Researcher: The target is a WGR domain-containing protein from the Pseudomonas syringae group, possibly just one domain of it: MNAPLRFNDALLIAGHAFEPFQCVAWAPQDGNGELSLTVIDRTSNRIGRKQIPSSTYSDKRQLASALEQARAEISNEGYDLEPWTMPA

The starting nanobody, numbered sequentially along its chain, is: DVQLVESGGGLVQPGGSLRLSCAASGDISNALRVGWYRQAPGKQRELVATIYGDGSIEYADSVKGRFTISRDNAKNTVYLQMNSLRPEDTAVYYCNALLRFTHLVLIAYWGQGTLVTVSS

Modeller: The structures are computed rather than measured, so every binding effect is a prediction.

Researcher: In the binder's CDR3 loop, Ile107 rests against the target's Phe7, Leu11, Ala25 and Ala27. Is I107F predicted to raise, lower or preserve binding?

Modeller: Raise it, so this becomes the best design so far. Phe107 meets target Phe7, Leu11, Ala25 and Trp26, while binder residues 108 and 109 let go of Ala27. Binder Leu104 also gains target Gly15 and His16. The ring probably fills the hydrophobic space between the target's helix and strand more fully.

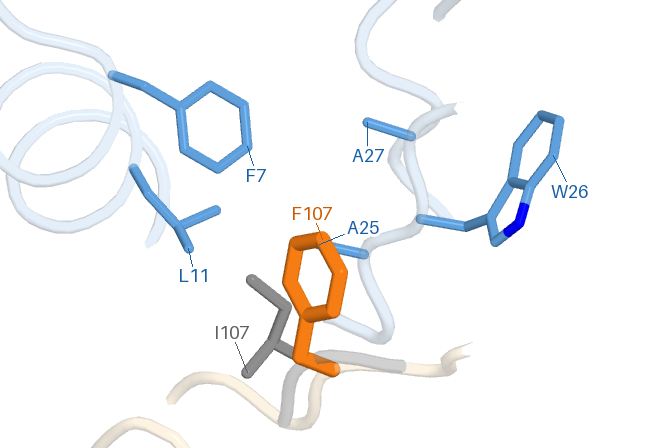
I107F is shown with target Phe7, Leu11, Ala25, Trp26 and Ala27, with the old side chain gray, the new one orange and the target's residues blue. The close-ups each come from a single predicted structure, whose polar contacts are dashed; only those that persist from model to model count as bonds in the text.

Researcher: Binder Arg100 only grazes target Gln22, while Phe107 occupies that hydrophobic patch. Does R100Q with F107V improve modelled binding, or is it a liability?

Modeller: It's a predicted liability, and we stay with the best design so far. Gln100 has no lasting target contact, and Val107 only brushes target Leu11, Ala25 and Ala27. Valine may be too small here, though either mutation could contribute.

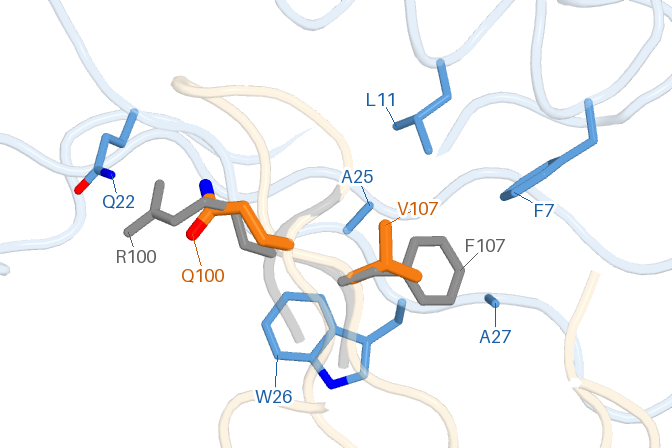
R100Q and F107V are shown with target Phe7, Leu11, Gln22, Ala25, Trp26 and Ala27.

Researcher: Binder Leu104 lies against target Gly15, His16 and Glu19, and its backbone hydrogen-bonds to that of Cys23. L104D, together with R100Y beside target Gln22: keep or toss?

Modeller: Toss; predicted binding is far worse. The binder has no reliable placement, so contacts can't explain the loss. Aspartate could repel target Glu19, or tyrosine could disturb the loop, but this variant can't separate them.

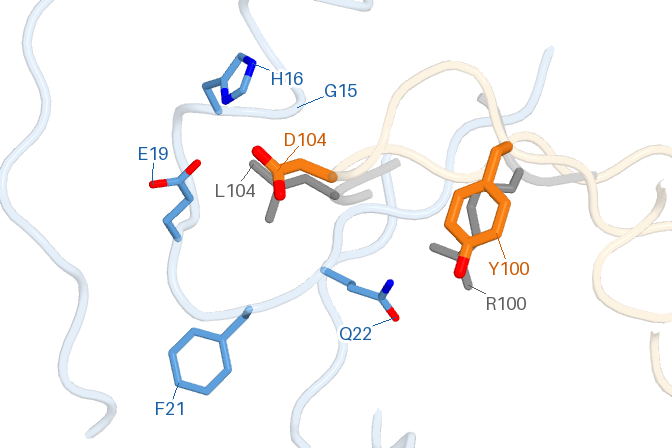
R100Y and L104D are shown with target Gly15, His16, Glu19, Phe21 and Gln22.

Researcher: Binder Phe101 covers the target's helical residues Asn8, Leu11 and Leu12. Should we expect F101W to raise, lower or preserve binding?

Modeller: It roughly preserves predicted binding, and Phe101 stays. Tryptophan touches the same residues, which suggests that either ring can cover these leucines.

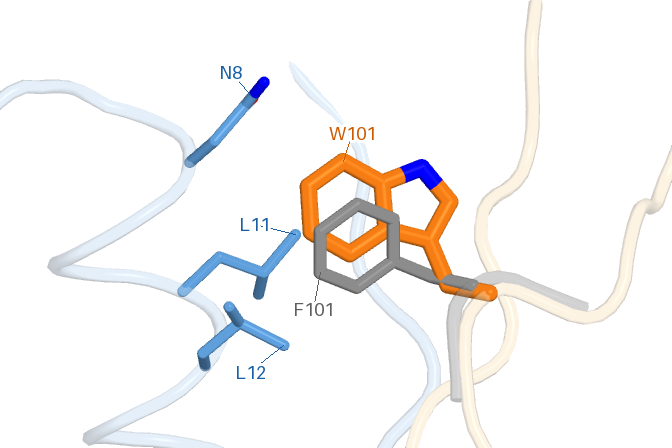
F101W is shown with target Asn8, Leu11 and Leu12.

Researcher: Binder Phe107 contacts target Phe7, Leu11, Ala25 and Trp26. Does F107Q help predicted binding or hurt it?

Modeller: It hurts badly, so the mutation is dropped. No dependable bound arrangement emerges. Burying a polar amide among those nonpolar groups would probably cost it its hydrogen bonds to water with little in return.

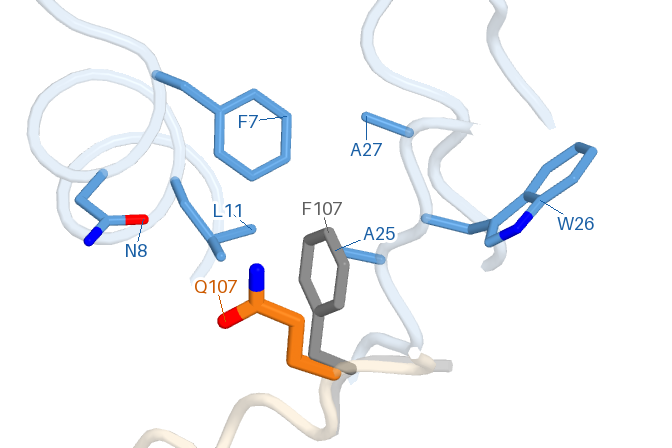
F107Q is shown with target Phe7, Asn8, Leu11, Ala25, Trp26 and Ala27.

Researcher: Binder Ala108 pairs with target Ala25 through backbone hydrogen bonding. A108P: keep or toss, going by the predictions?

Modeller: Toss; computed binding falls sharply, and the binder's position becomes uncertain. Proline lacks a backbone NH and restricts the chain's shape, so it likely disrupts pairing with the target strand.

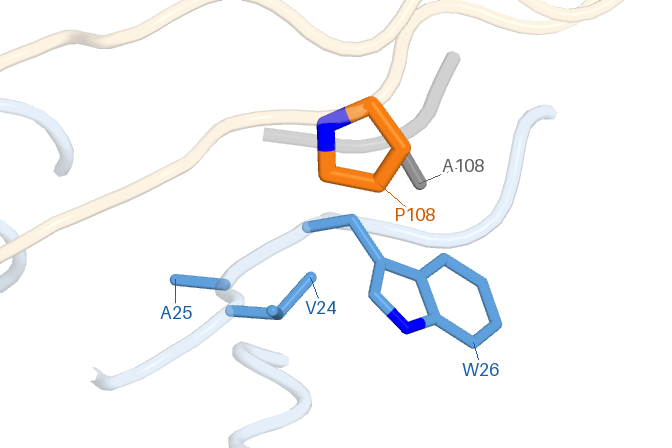
A108P is shown with target Val24, Ala25 and Trp26.

Researcher: Binder Leu106 touches target Val24 and pairs with the backbone at Cys23 and Ala25. Does L106I, with F107W in the neighboring hydrophobic patch, raise, lower or preserve predicted binding?

Modeller: It lowers it, and neither is kept. Ile106 retains leucine's contacts, and Trp107 reaches further, adding target Ala27 and Leu35. However, binder Phe101 loses target Asn8, and binder Gln3 loses target Gln29. The larger ring may shift the binder, though isoleucine could share the blame.

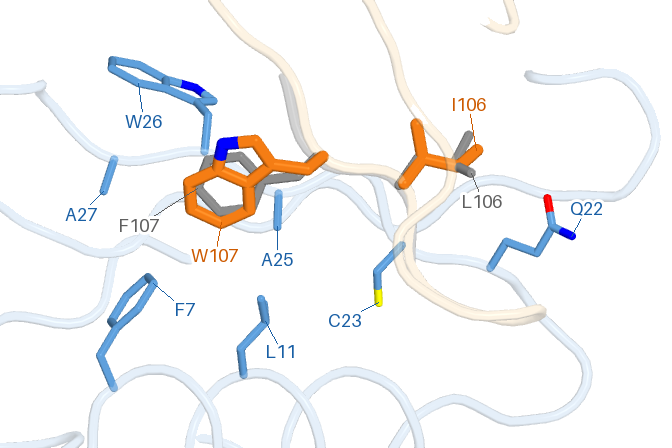
L106I and F107W are shown with target Phe7, Leu11, Gln22, Cys23, Ala25, Trp26 and Ala27.

Researcher: Binder Phe101 sits on target Asn8, Leu11 and Leu12, and Ala108 bonds to the backbone of target Ala25. Is F101W with A108E an improvement or a liability?

Modeller: It improves predicted binding, and both mutations enter the best design so far. Each position keeps the same partners, so the contacts don't explain the gain. Since F101W alone is neutral, the benefit probably comes from the glutamate or from the combination.

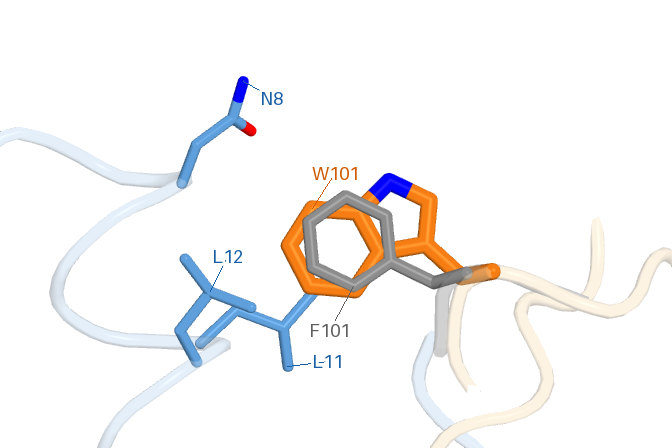
F101W is shown with target Asn8, Leu11 and Leu12.

Researcher: Binder Val105 touches target Leu11, which Phe107 also contacts along with Phe7, Ala25 and Trp26. V105M with F107A: keep or toss?

Modeller: Toss; expected binding is much weaker, with no trustworthy placement on the target. Alanine presumably leaves the ring's space empty, but methionine's own effect is unknown.

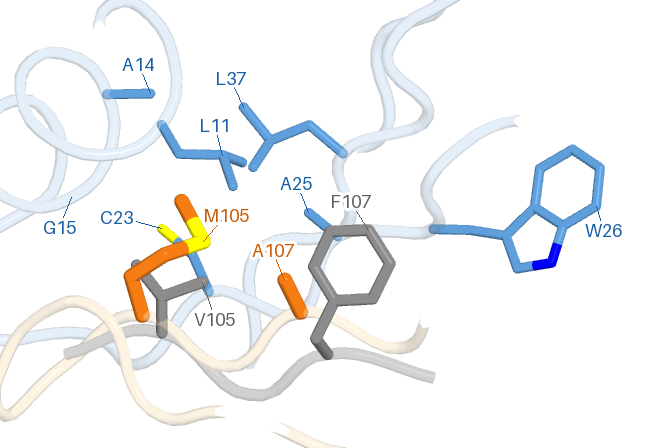
V105M and F107A are shown with target Leu11, Ala14, Gly15, Cys23, Ala25, Trp26 and Leu37.

Researcher: Binder Leu104 still meets target Gly15, His16 and Glu19. Does L104D alone raise, lower or preserve modelled binding?

Modeller: It roughly preserves it, and Leu104 stays. Asp104 keeps the backbone pairing with target Cys23, touches Gly15 and Glu19, and hydrogen-bonds to His16. That bond may offset having a negative charge near Glu19. This points toward R100Y as the trouble in the earlier pair, although the binder now differs at other positions.

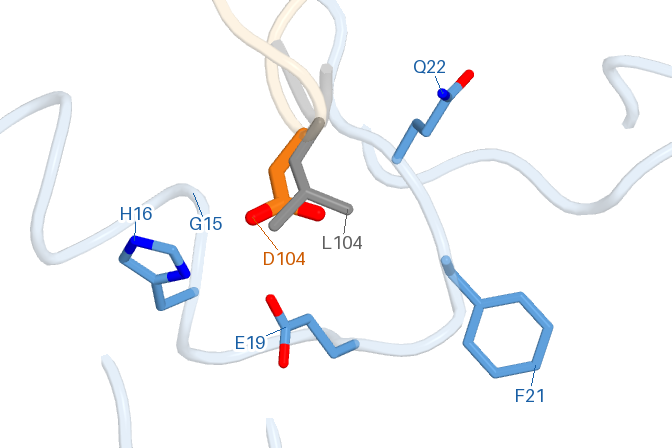
L104D is shown with target Gly15, His16, Glu19, Phe21 and Gln22.

Researcher: At the same binder leucine, beside target Gly15, His16 and Glu19, is L104F predicted to be an improvement or a liability?

Modeller: A liability, so it's discarded. Phe104 keeps target His16, Glu19 and the Cys23 pairing, but trades Gly15 for Pro20, and binder Trp101 loses target Leu12. The ring seems too bulky to nestle against the helix as leucine or aspartate can.

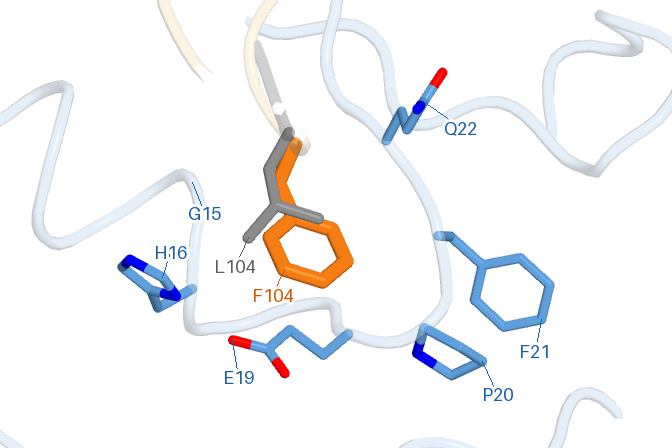
L104F is shown with target Gly15, His16, Glu19, Pro20, Phe21 and Gln22.

Researcher: Binder Phe107 fills the patch around target Phe7, Leu11 and Trp26, and Glu108 pairs with target Ala25. F107I with E108D: keep or toss?

Modeller: Either; predicted binding is about the same, so the best design so far stands. Ile107 touches only target Leu11 and Ala27, but Asp108 adds backbone bonding to Ala27, and binder Tyr109 regains that residue too. The longer strand pairing may compensate for losing the ring.

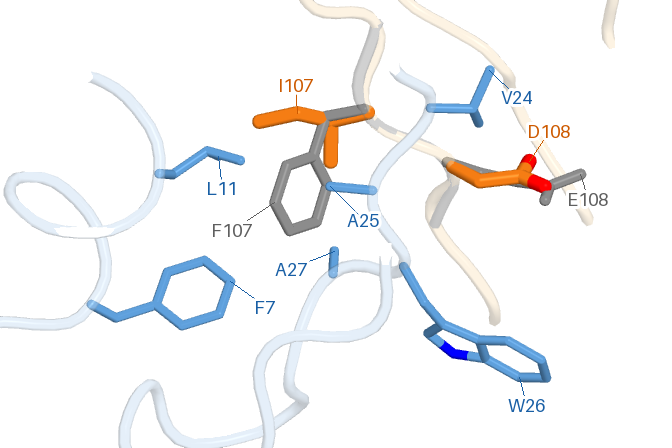
F107I and E108D are shown with target Phe7, Leu11, Val24, Ala25, Trp26 and Ala27.

Researcher: Binder Thr102 skims target Leu12, and His103 makes a backbone hydrogen bond to target Gln22. Is T102S with H103R expected to raise, lower or preserve binding?

Modeller: Raise it, and both are carried forward. Ser102 has no persistent target contact, while Arg103 keeps the Gln22 bond and forms a salt bridge with target Glu19. That charge pairing is the likeliest reason, though neither mutation is isolated here.

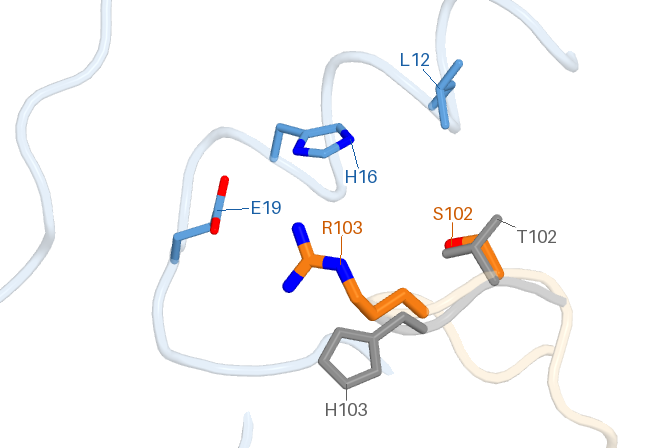
T102S and H103R are shown with target Leu12, His16 and Glu19.

Researcher: Binder Trp101 covers target Asn8, Leu11 and Leu12, and Phe107 meets Phe7, Leu11, Ala25 and Trp26. Does W101F with F107I improve predicted binding, or is it a liability?

Modeller: It's a large liability, and neither is kept. Phe101 holds the same contacts, but Ile107 only just reaches target Phe7, Leu11 and Ala25. Binder Arg103 loses its bond to target Gln22, and binder Leu104 leaves target Gly15 and His16. Unlike the variant with Asp108, this one gains no pairing with target Ala27, which may leave the lost ring uncompensated. W101F could also contribute.

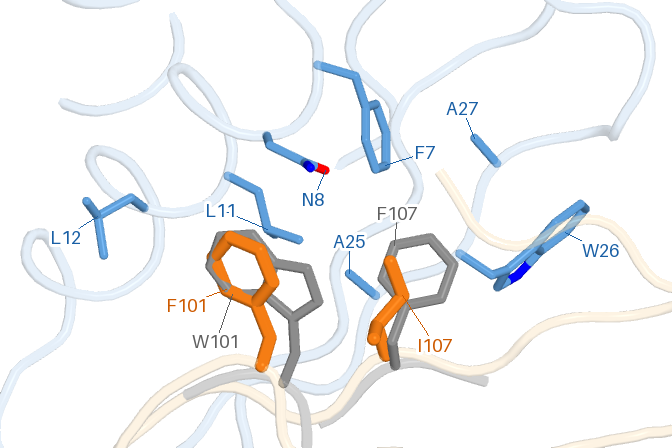
W101F and F107I are shown with target Phe7, Asn8, Leu11, Leu12, Ala25, Trp26 and Ala27.

Researcher: Binder Arg103 has its salt bridge to target Glu19 and its backbone bond to Gln22. R103G: keep or toss?

Modeller: Toss; modelled binding drops steeply. Gly103 holds no stable target contact, and binder Leu104 slides from target Gly15 and His16 toward Pro20 and Gln22. Losing the charge probably matters, and glycine's flexibility may also loosen the loop.

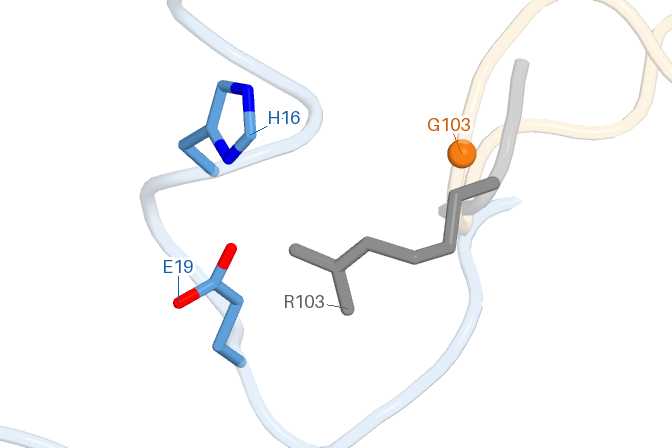
R103G is shown with target His16 and Glu19.

Researcher: Binder Trp101 lies over target Asn8, Leu11 and Leu12, with Phe107 between the target's helix and strand. Does W101Y with F107W raise, lower or preserve predicted binding?

Modeller: It lowers it, so both are left out. Tyr101 keeps the target leucines but misses Asn8, and Trp107 again extends to target Ala27 and Leu35. Both variants with Trp107 lose the Asn8 contact and fare worse, hinting that the ring is oversized, though each carries another mutation.

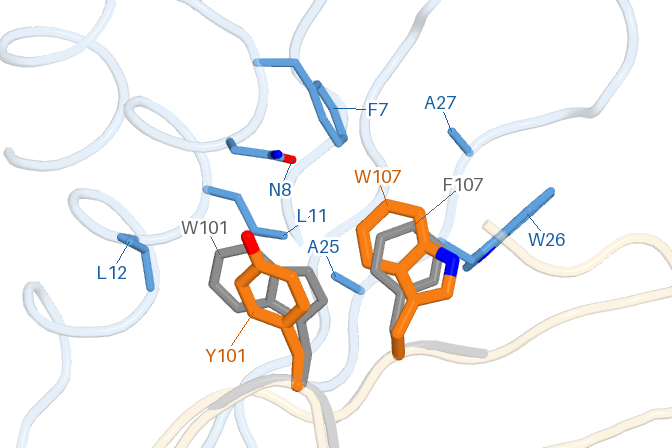
W101Y and F107W are shown with target Phe7, Asn8, Leu11, Leu12, Ala25, Trp26 and Ala27.

Researcher: Binder Leu98, early in CDR3, makes only glancing contact with target Val24. Is L98Y an improvement or a liability?

Modeller: A large predicted liability, and Leu98 stays. Tyr98 sits more firmly against target Val24, so the contacts don't account for the loss. The larger side chain might disturb the loop's own shape.

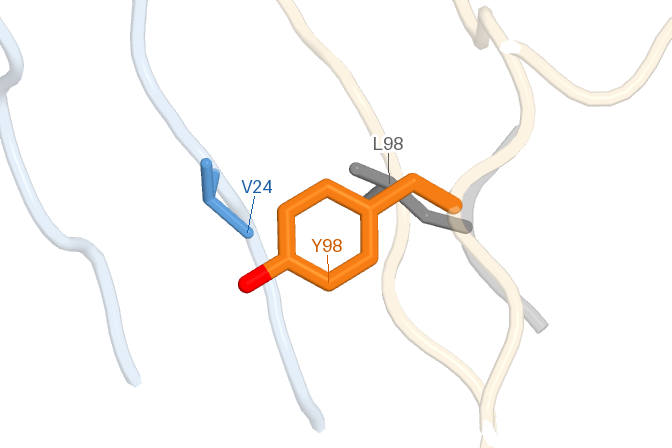
L98Y is shown with target Val24.

Researcher: Which design is best overall?

Modeller: The one carrying F101W, T102S, H103R, I107F and A108E. Its predicted binding is far better than the starting design's, with moderate confidence in the modelled interface. Its sequence is: DVQLVESGGGLVQPGGSLRLSCAASGDISNALRVGWYRQAPGKQRELVATIYGDGSIEYADSVKGRFTISRDNAKNTVYLQMNSLRPEDTAVYYCNALLRWSRLVLFEYWGQGTLVTVSS

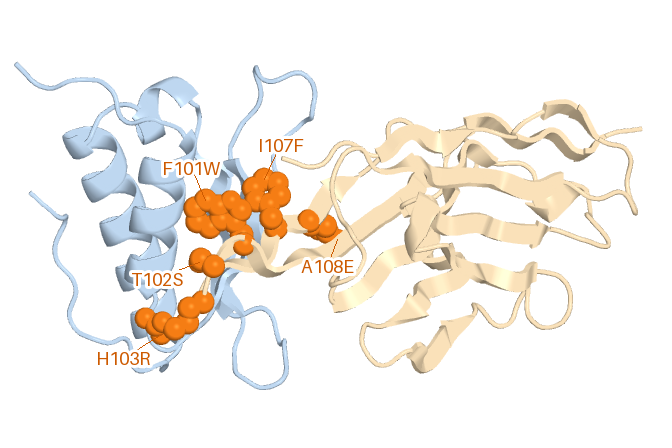
The whole final complex is shown with the target pale blue, the binder pale orange and the side chains that differ from the start as orange spheres.

Researcher: What does this target want from a binder?

Modeller: The predictions favor a CDR3 that pairs with the target's strand while laying hydrophobic side chains against its helix. The backbone at binder positions 104, 106 and 108 bonds to target Cys23 and Ala25, and framework Trp110 adds contact with target Trp26 and Gln29.

On the binder, phenylalanine is favored at 107, against target Phe7, Leu11, Ala25 and Trp26. Position 101 suits tryptophan or phenylalanine over target Leu11 and Leu12, and 103 suits arginine, whose positive charge reaches target Glu19. Position 104 accepts leucine or aspartate. The best design also retains nonpolar Val105 and Leu106, and has glutamate at 108, whose role is unexplained.

The predictions argue against glutamine at 107, proline at 108, glycine at 103, phenylalanine at 104 and tyrosine at 98. Paired mutations also cast doubt on tyrosine at 100 and on alanine, valine or tryptophan at 107. Extra contact alone doesn't ensure better predicted binding, probably because each side chain must fit without displacing the rest of the loop.